Recognizing a helical surface on cytochrome b-c1 complex subunit 6-1

A surface that mixes oily and charged side chains poses two problems at once. A partner must cover the nonpolar groups closely, and it must compensate any charge that it deprives of water. Such a surface lies along the helices of mitochondrial cytochrome b-c1 complex subunit 6-1 from Arabidopsis thaliana, the target here for a 94-residue minibinder.

Target sequence: MADDEVVDPKKYLEESCKPKCVKPLLEYQACVKRIQGDDSGHKHCTGQYFDYWQCIDKCVAPKLFAKLK

Starting binder: SKVKEALEKLREVALEVLKDPKVDVDKEDEVLEALKKRVSEVKDLKGVRVAAVGVAPAEGGRWLAKIFAFVPDENGKPVEKVLYIEFNKDDPNN

Here is the predicted structure of the unmutated complex.
């Protein structure tokens, strides 16, 4: 089933915007690798994931808001 | 600023919705409709219009939310904002 119709514009825009955010994705992945051996449970990569999310939304938000005006 | 104050209030109201046990945070449509309803009931959010939401699980059993909203500035002009929230659904203080 390769021909699904896109019905969710936010998800479509998110996929189209991901290539612009490789750098923050790599920084998140590096953080995940950095804490894999940490048994304390106090370290996490939430901030790096937020940076990735914000990078995507910097591209998505103006396009999505324009559709919803 | 007016926009900053509105965003702070929106964060508070959004947390109430996201932590409401009747709201399934995995269902973005339910979150969006609940938030729109609650925002319409809050006087300090007059003129705020919620456009979309996104929700994702985070590490350690936490959740992340993003809210796309139109927020009126001091002149009533809608400003486009994305608000980011990290929360724990079971912790009343987060």
């Amino acid at each position: 089933m390769a021909d699904d119709e896109v019905v969710d514009p936010k998800k479509y825009l998110e996929e189209s915007c991901k290539p612009k955010c490789v750098k923050p994705l790599l920084e998140y992945q590096a953080c995940v690798k950095r804490i894999q051996g940490d048994d304390s449970g106090h370290k996490h990569c939430t901030g790096q994931y937020f940076d990735y999310w914000q990078c995507i939304d910097k591209c998505v938000a103006p396009k999505l808001f324009a559709k919803l005006k | 600023s007016k926009v900053k104050e509105a965003l702070e209030k929106l964060r508070e109201v959004a947390l109430e919705v996201l932590k409401d046990p009747k709201v399934d945070v995995d269902k973005e449509d339910e979150v969006l409709e609940a938030l729109k309803k609650r925002v319409s009931e809050v006087k300090d959010l007059k003129g705020v219009r919620v456009a979309a939401v996104g929700v994702a699980p985070a590490e350690g059993g936490r959740w992340l939310a993003k809210i796309f909203a139109f927020v009126p500035d001091e002149n009533g002009k809608p400003v486009e904002k994305v608000l980011y929230i990290e929360f724990n659904k079971d912790d009343p203080n987060n």

All structures and binding changes described here are computed predictions, not experimental observations.

The starting binder lays its strands across the target's helices. Binder F68 and F70 lie around target F65, while binder A56, L64 and Y84 surround target W53. Binder K66 forms salt bridges with target E14 and D57, binder E28 with target K10, and binder E80 with target K69. Each variant is made from the best design so far, called the baseline, and compared with it.

For K77E+E80G, predicted binding to the target is higher. Binder position 77, on the third strand, makes no lasting contact as either lysine or glutamate. On the same strand, E80 rests against target F65 and pairs with target K69, whereas glycine only grazes F65. Losing these contacts does not explain a gain, and neither swap can be credited alone. Both enter the baseline.

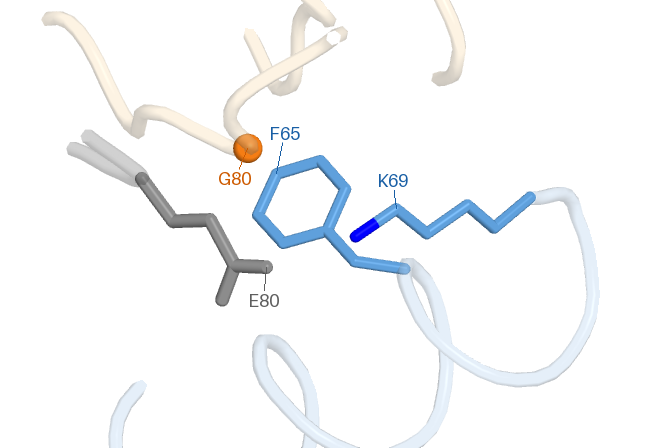
The E80G swap beside target F65 and K69, with the old side chain in gray, the new residue in orange and target residues in blue. These views use one predicted model apiece and draw its polar contacts as dashes; the text follows the consensus of the predictions, so the two can differ.

The affinity prediction for A65M+F68E is a steep decline from the baseline. On the second strand, binder A65 only brushes target W53, but F68 nestles among target K10, D57, V60, A61, L64 and F65. The variant cannot be placed reliably, so its contacts are unknown. A carboxylate would probably pay dearly for shedding water in this largely nonpolar patch, although the methionine may share the blame. Neither swap is kept.

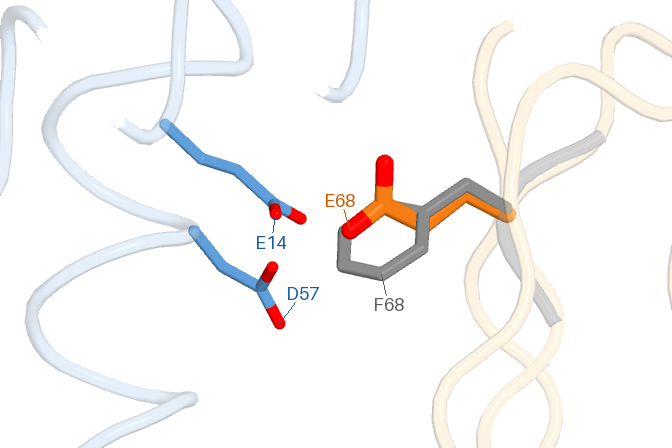
F68E with target E14 and D57, the old binder superimposed on the new pose.

E59N+K66Y yields a binder that is expected to grip the target far less firmly. In the baseline, E59 on the first strand hydrogen-bonds to target H44 and has a backbone hydrogen bond with target T46, while K66 lies against target W53 and bridges E14 and D57. No dependable arrangement emerges after the swaps. Tyrosine cannot offer those acids a positive charge, a plausible cause that is not separated from the effect of E59N. The baseline stands.

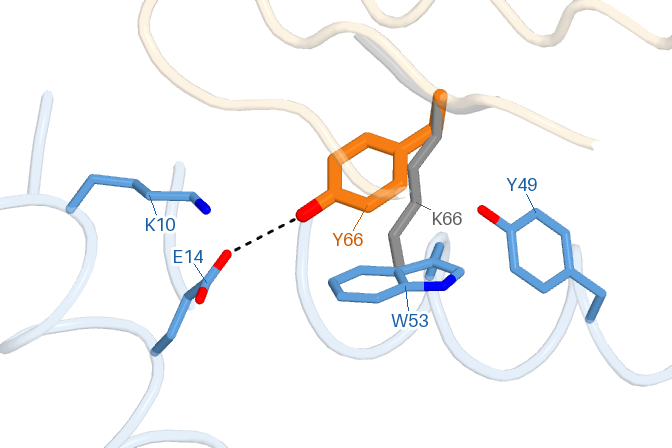
K66Y with target K10, E14, Y49 and W53, the old binder laid over the new pose.

For A51V+F68L, computed binding is much lower. Binder A51, on the first strand, lightly touches target L68, and binder F68 covers the patch around target L64 and F65. The variant's position on the target is uncertain. Leucine remains nonpolar but lacks the broad face of a phenyl ring, so shape may matter as well as oiliness; the branched valine could also crowd its surroundings. Both swaps are dropped.

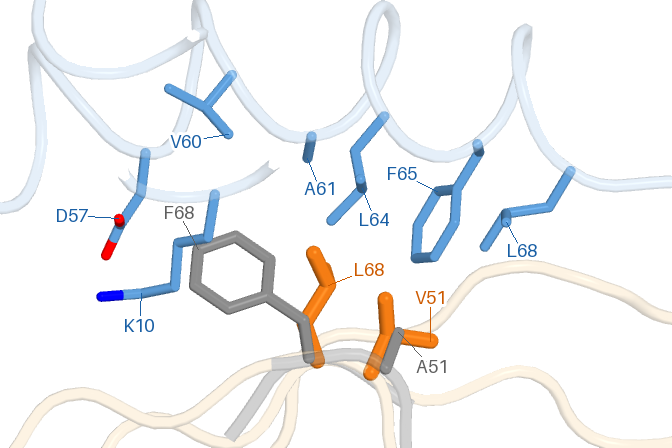
A51V+F68L with target K10, D57, V60, A61, L64, F65 and L68.

The modelled affinity of G54Q+L64F falls far below the baseline. Binder G54, on the first strand, just reaches target K10 and W53, and binder L64, on the second, leans on W53. Both swaps add bulk near this tryptophan, and the resulting complex is poorly defined. Crowding is a reasonable inference, though it cannot be assigned to either position. The baseline is unchanged.

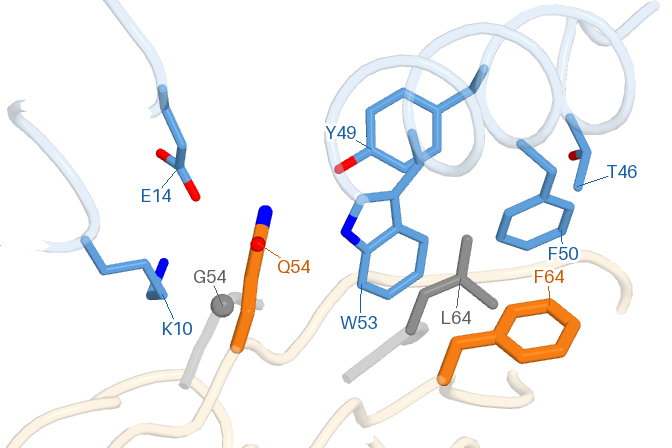
G54Q+L64F with target K10, E14, T46, Y49, F50 and W53.

V55I+K66Y gives a binder predicted to hold the target much less firmly. Binder V55, on the first strand, has only a glancing contact with target W53, whereas K66 supplies the salt bridges to target E14 and D57. Again no trustworthy binding geometry appears. The recurrence of tyrosine at 66 strengthens the suspicion that the cation matters, although this swap is not tested alone. The pair is set aside.

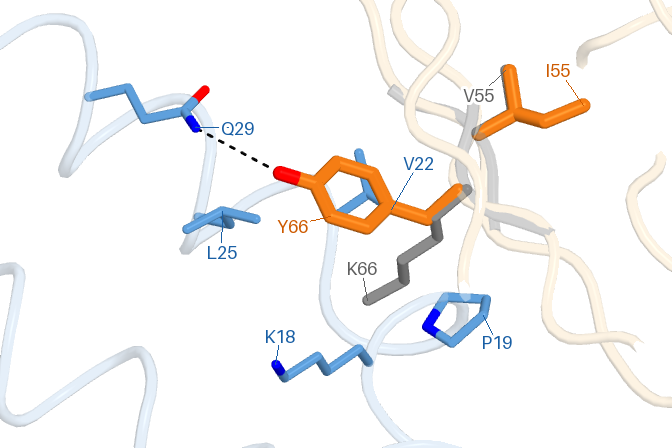
V55I+K66Y with target K18, P19, V22, L25 and Q29, the old binder overlaid on the new pose.

For A52Y, predicted binding is about steady. This first-strand binder position rests against target K10 with either side chain. Elsewhere, binder E59 gains a hydrogen bond and packing with target T46, but the salt bridges from binder E28 to target K10 and from binder K66 to target E14 disappear. K66 also comes near the like charge of K10, and binder F68 loses touch with target V60. The ring seems to be accommodated without net benefit, and alanine stays.

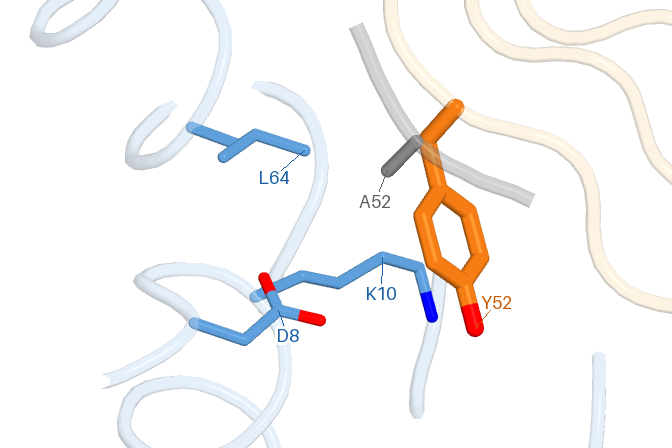
A52Y with target D8, K10 and L64.

The affinity prediction for E28Q is a decline from the baseline. Binder E28, on the second helix, forms a salt bridge with target K10; glutamine keeps a hydrogen bond to it but has no charge. Binder E59 also trades its hydrogen bond to target H44 for others to C45 and T46, and binder F70 leaves target K69. Since glutamine and glutamate are similar in size, lost electrostatic attraction is the likeliest explanation. Glutamate is retained.

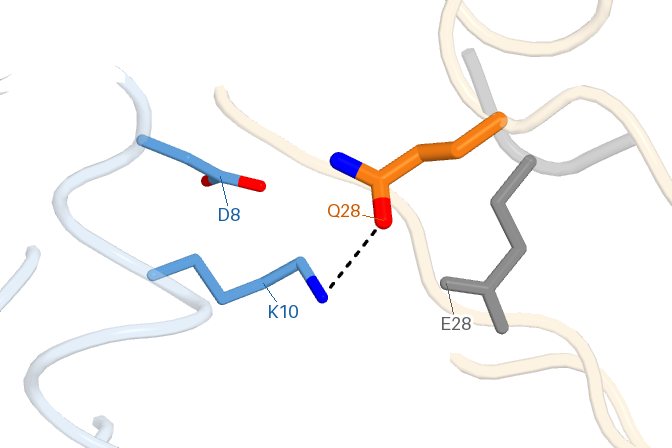
E28Q with target D8 and K10.

Y84A yields a binder whose computed grip is far weaker. Binder Y84, on the third strand, lies against target F50, W53 and Q54 and hydrogen-bonds to D57. Tyrosine suits such a boundary, offering a ring to aromatic neighbours and a hydroxyl to an acid. Alanine offers neither, and the variant has no well-determined placement. This single swap points to the tyrosine as an anchor, and Y84 stays.

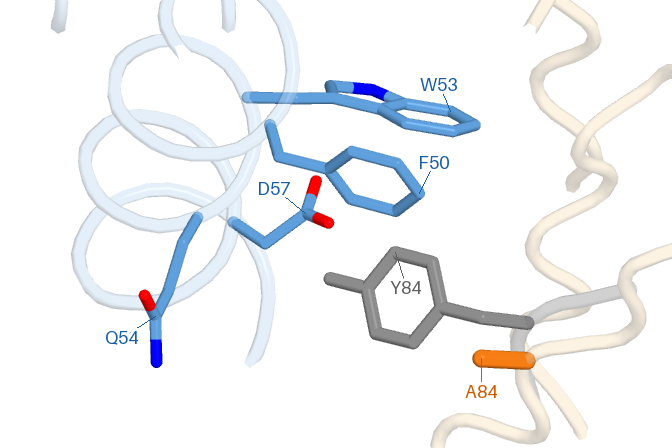
Y84A with target F50, W53, Q54 and D57.

For K66R, modelled binding is much higher. Like lysine, the binder's arginine bridges target E14 and D57 and lies on W53, though it also approaches the positive target K10. Along the first strand, binder P57 gains a backbone hydrogen bond with target Y49, A58 settles against that tyrosine, and E59 gains a backbone hydrogen bond with target Y28. Binder A52 loses target K10, and E59 loses its hydrogen bond to target H44. The broad, flat guanidinium group may span the acids more comfortably and let the neighbouring strand seat better. This variant becomes the baseline.

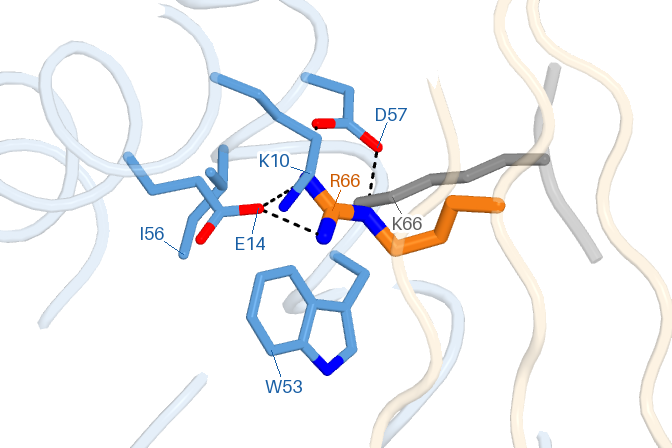
K66R with target K10, E14, W53, I56 and D57.

The expected affinity of A69M shows no real departure from the baseline. On the binder's second strand, alanine and methionine alike only skim target F65, so the longer chain appears to cover little new surface. Binder E59 gains packing with target Y28 and V32, while binder E28 nears the like charge of target D8 and binder E86 loses a hydrogen bond to target T46. The swap is not carried forward.

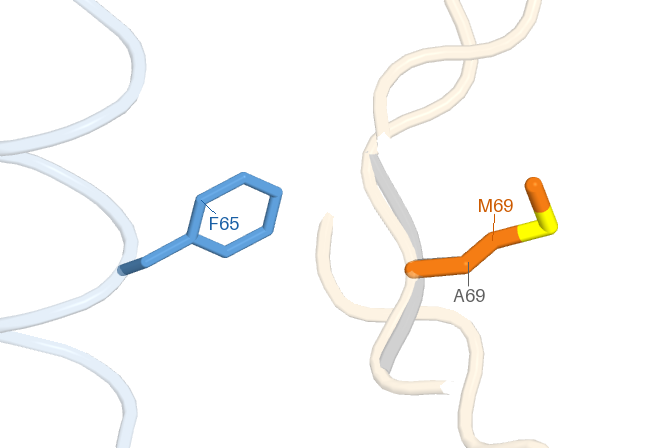
A69M with target F65.

V55I+R66K produces a binder predicted to grip far less firmly. Binder V55 has no persistent contact in this baseline, and isoleucine scarcely reaches target W53. Lysine still bridges target E14 and D57, but binder P57 and A58 lose their hydrogen bond and packing with target Y49, and binder E28 loses its salt bridge to target K10. This largely mirrors K66R, suggesting that arginine contributes geometry as well as charge, although V55I may add to the loss. The baseline keeps V55 and R66.

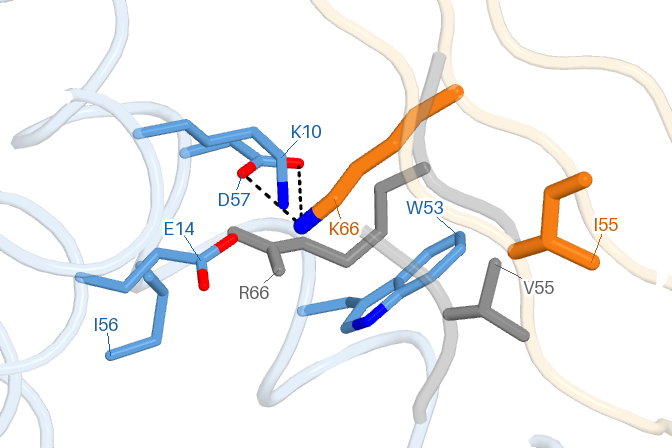
V55I+R66K with target K10, E14, W53, I56 and D57.

For D29K+W63Y, computed binding is slightly higher. Neither binder position 29, on the second helix, nor 63, on the second strand, holds a steady target contact before or after. Binder E86 loses its hydrogen bond to target T46. The contacts do not account for the small gain, and both swaps pass into the baseline together.

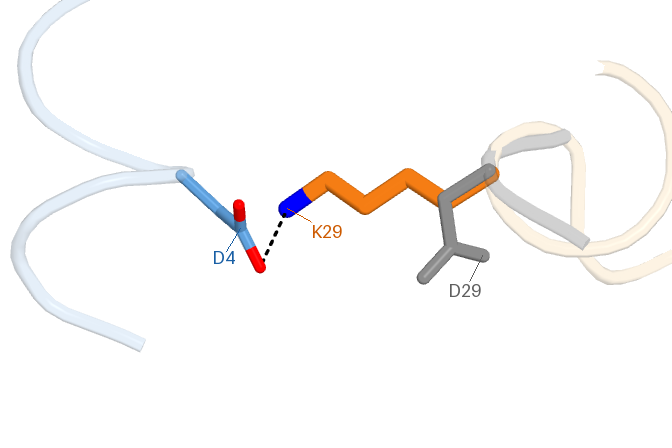
D29K with target D4.

The affinity prediction for A58I+F70D is a large decline. Binder position 58 meets target Y49 as either alanine or isoleucine. Binder F70, on the second strand, covers target F65, L68 and K69, whereas aspartate retains only F65. Binder R49 and E59 lose hydrogen bonds with target L68 and Y28 respectively, and binder A56 leaves target W53. New contacts, including a salt bridge from binder K29 to target E5, do not compensate. A short acid probably suits this nonpolar surface poorly, but the isoleucine may contribute too. Neither swap is kept.

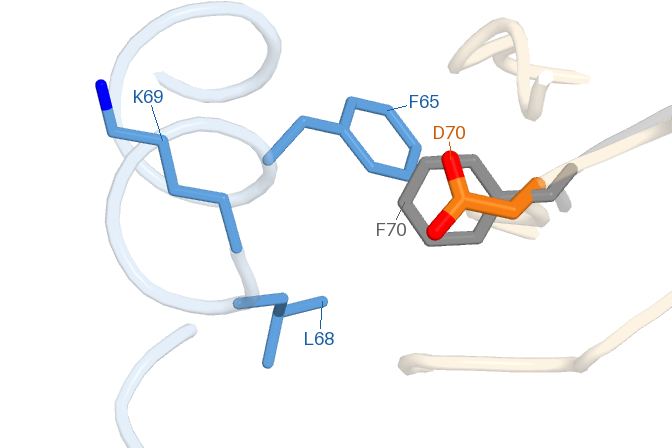
F70D with target F65, L68 and K69.

The best design overall carries D29K+W63Y+K66R+K77E+E80G. It is predicted to bind far better than the starting binder, and its interface is modelled with confidence.

Final binder: SKVKEALEKLREVALEVLKDPKVDVDKEKEVLEALKKRVSEVKDLKGVRVAAVGVAPAEGGRYLARIFAFVPDENGEPVGKVLYIEFNKDDPNN

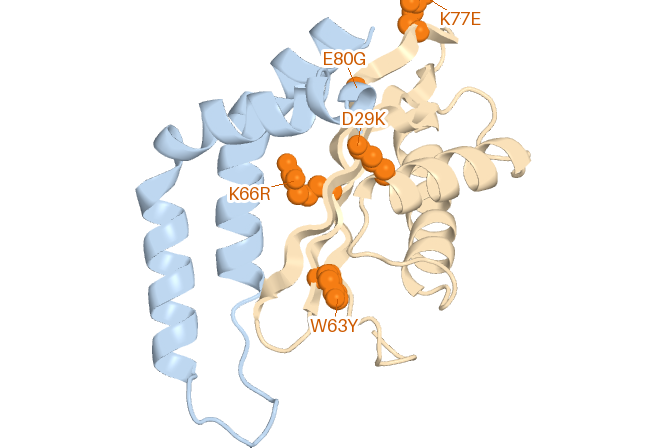
The whole final complex, with the target in pale blue, the binder in pale orange and side chains that differ from the start as orange spheres.

For this target, the predictions favor aromatic packing flanked by matched charges. Single swaps give the clearest evidence: arginine at binder 66 for target E14, D57 and W53, tyrosine at binder 84 for target F50, Q54 and D57, and glutamate at binder 28 opposite target K10. Paired swaps suggest, less conclusively, keeping phenylalanines at binder 68 and 70 over the patch around target F65.

The predictions argue against putting acids on that patch, removing the charge at binder 28 or 66, shortening binder Y84 to alanine, or enlarging binder 54 and 64 together beside target W53. The larger side chains tried at binder 52 and 69 are tolerated but bring no predicted gain, so alanine suffices at both.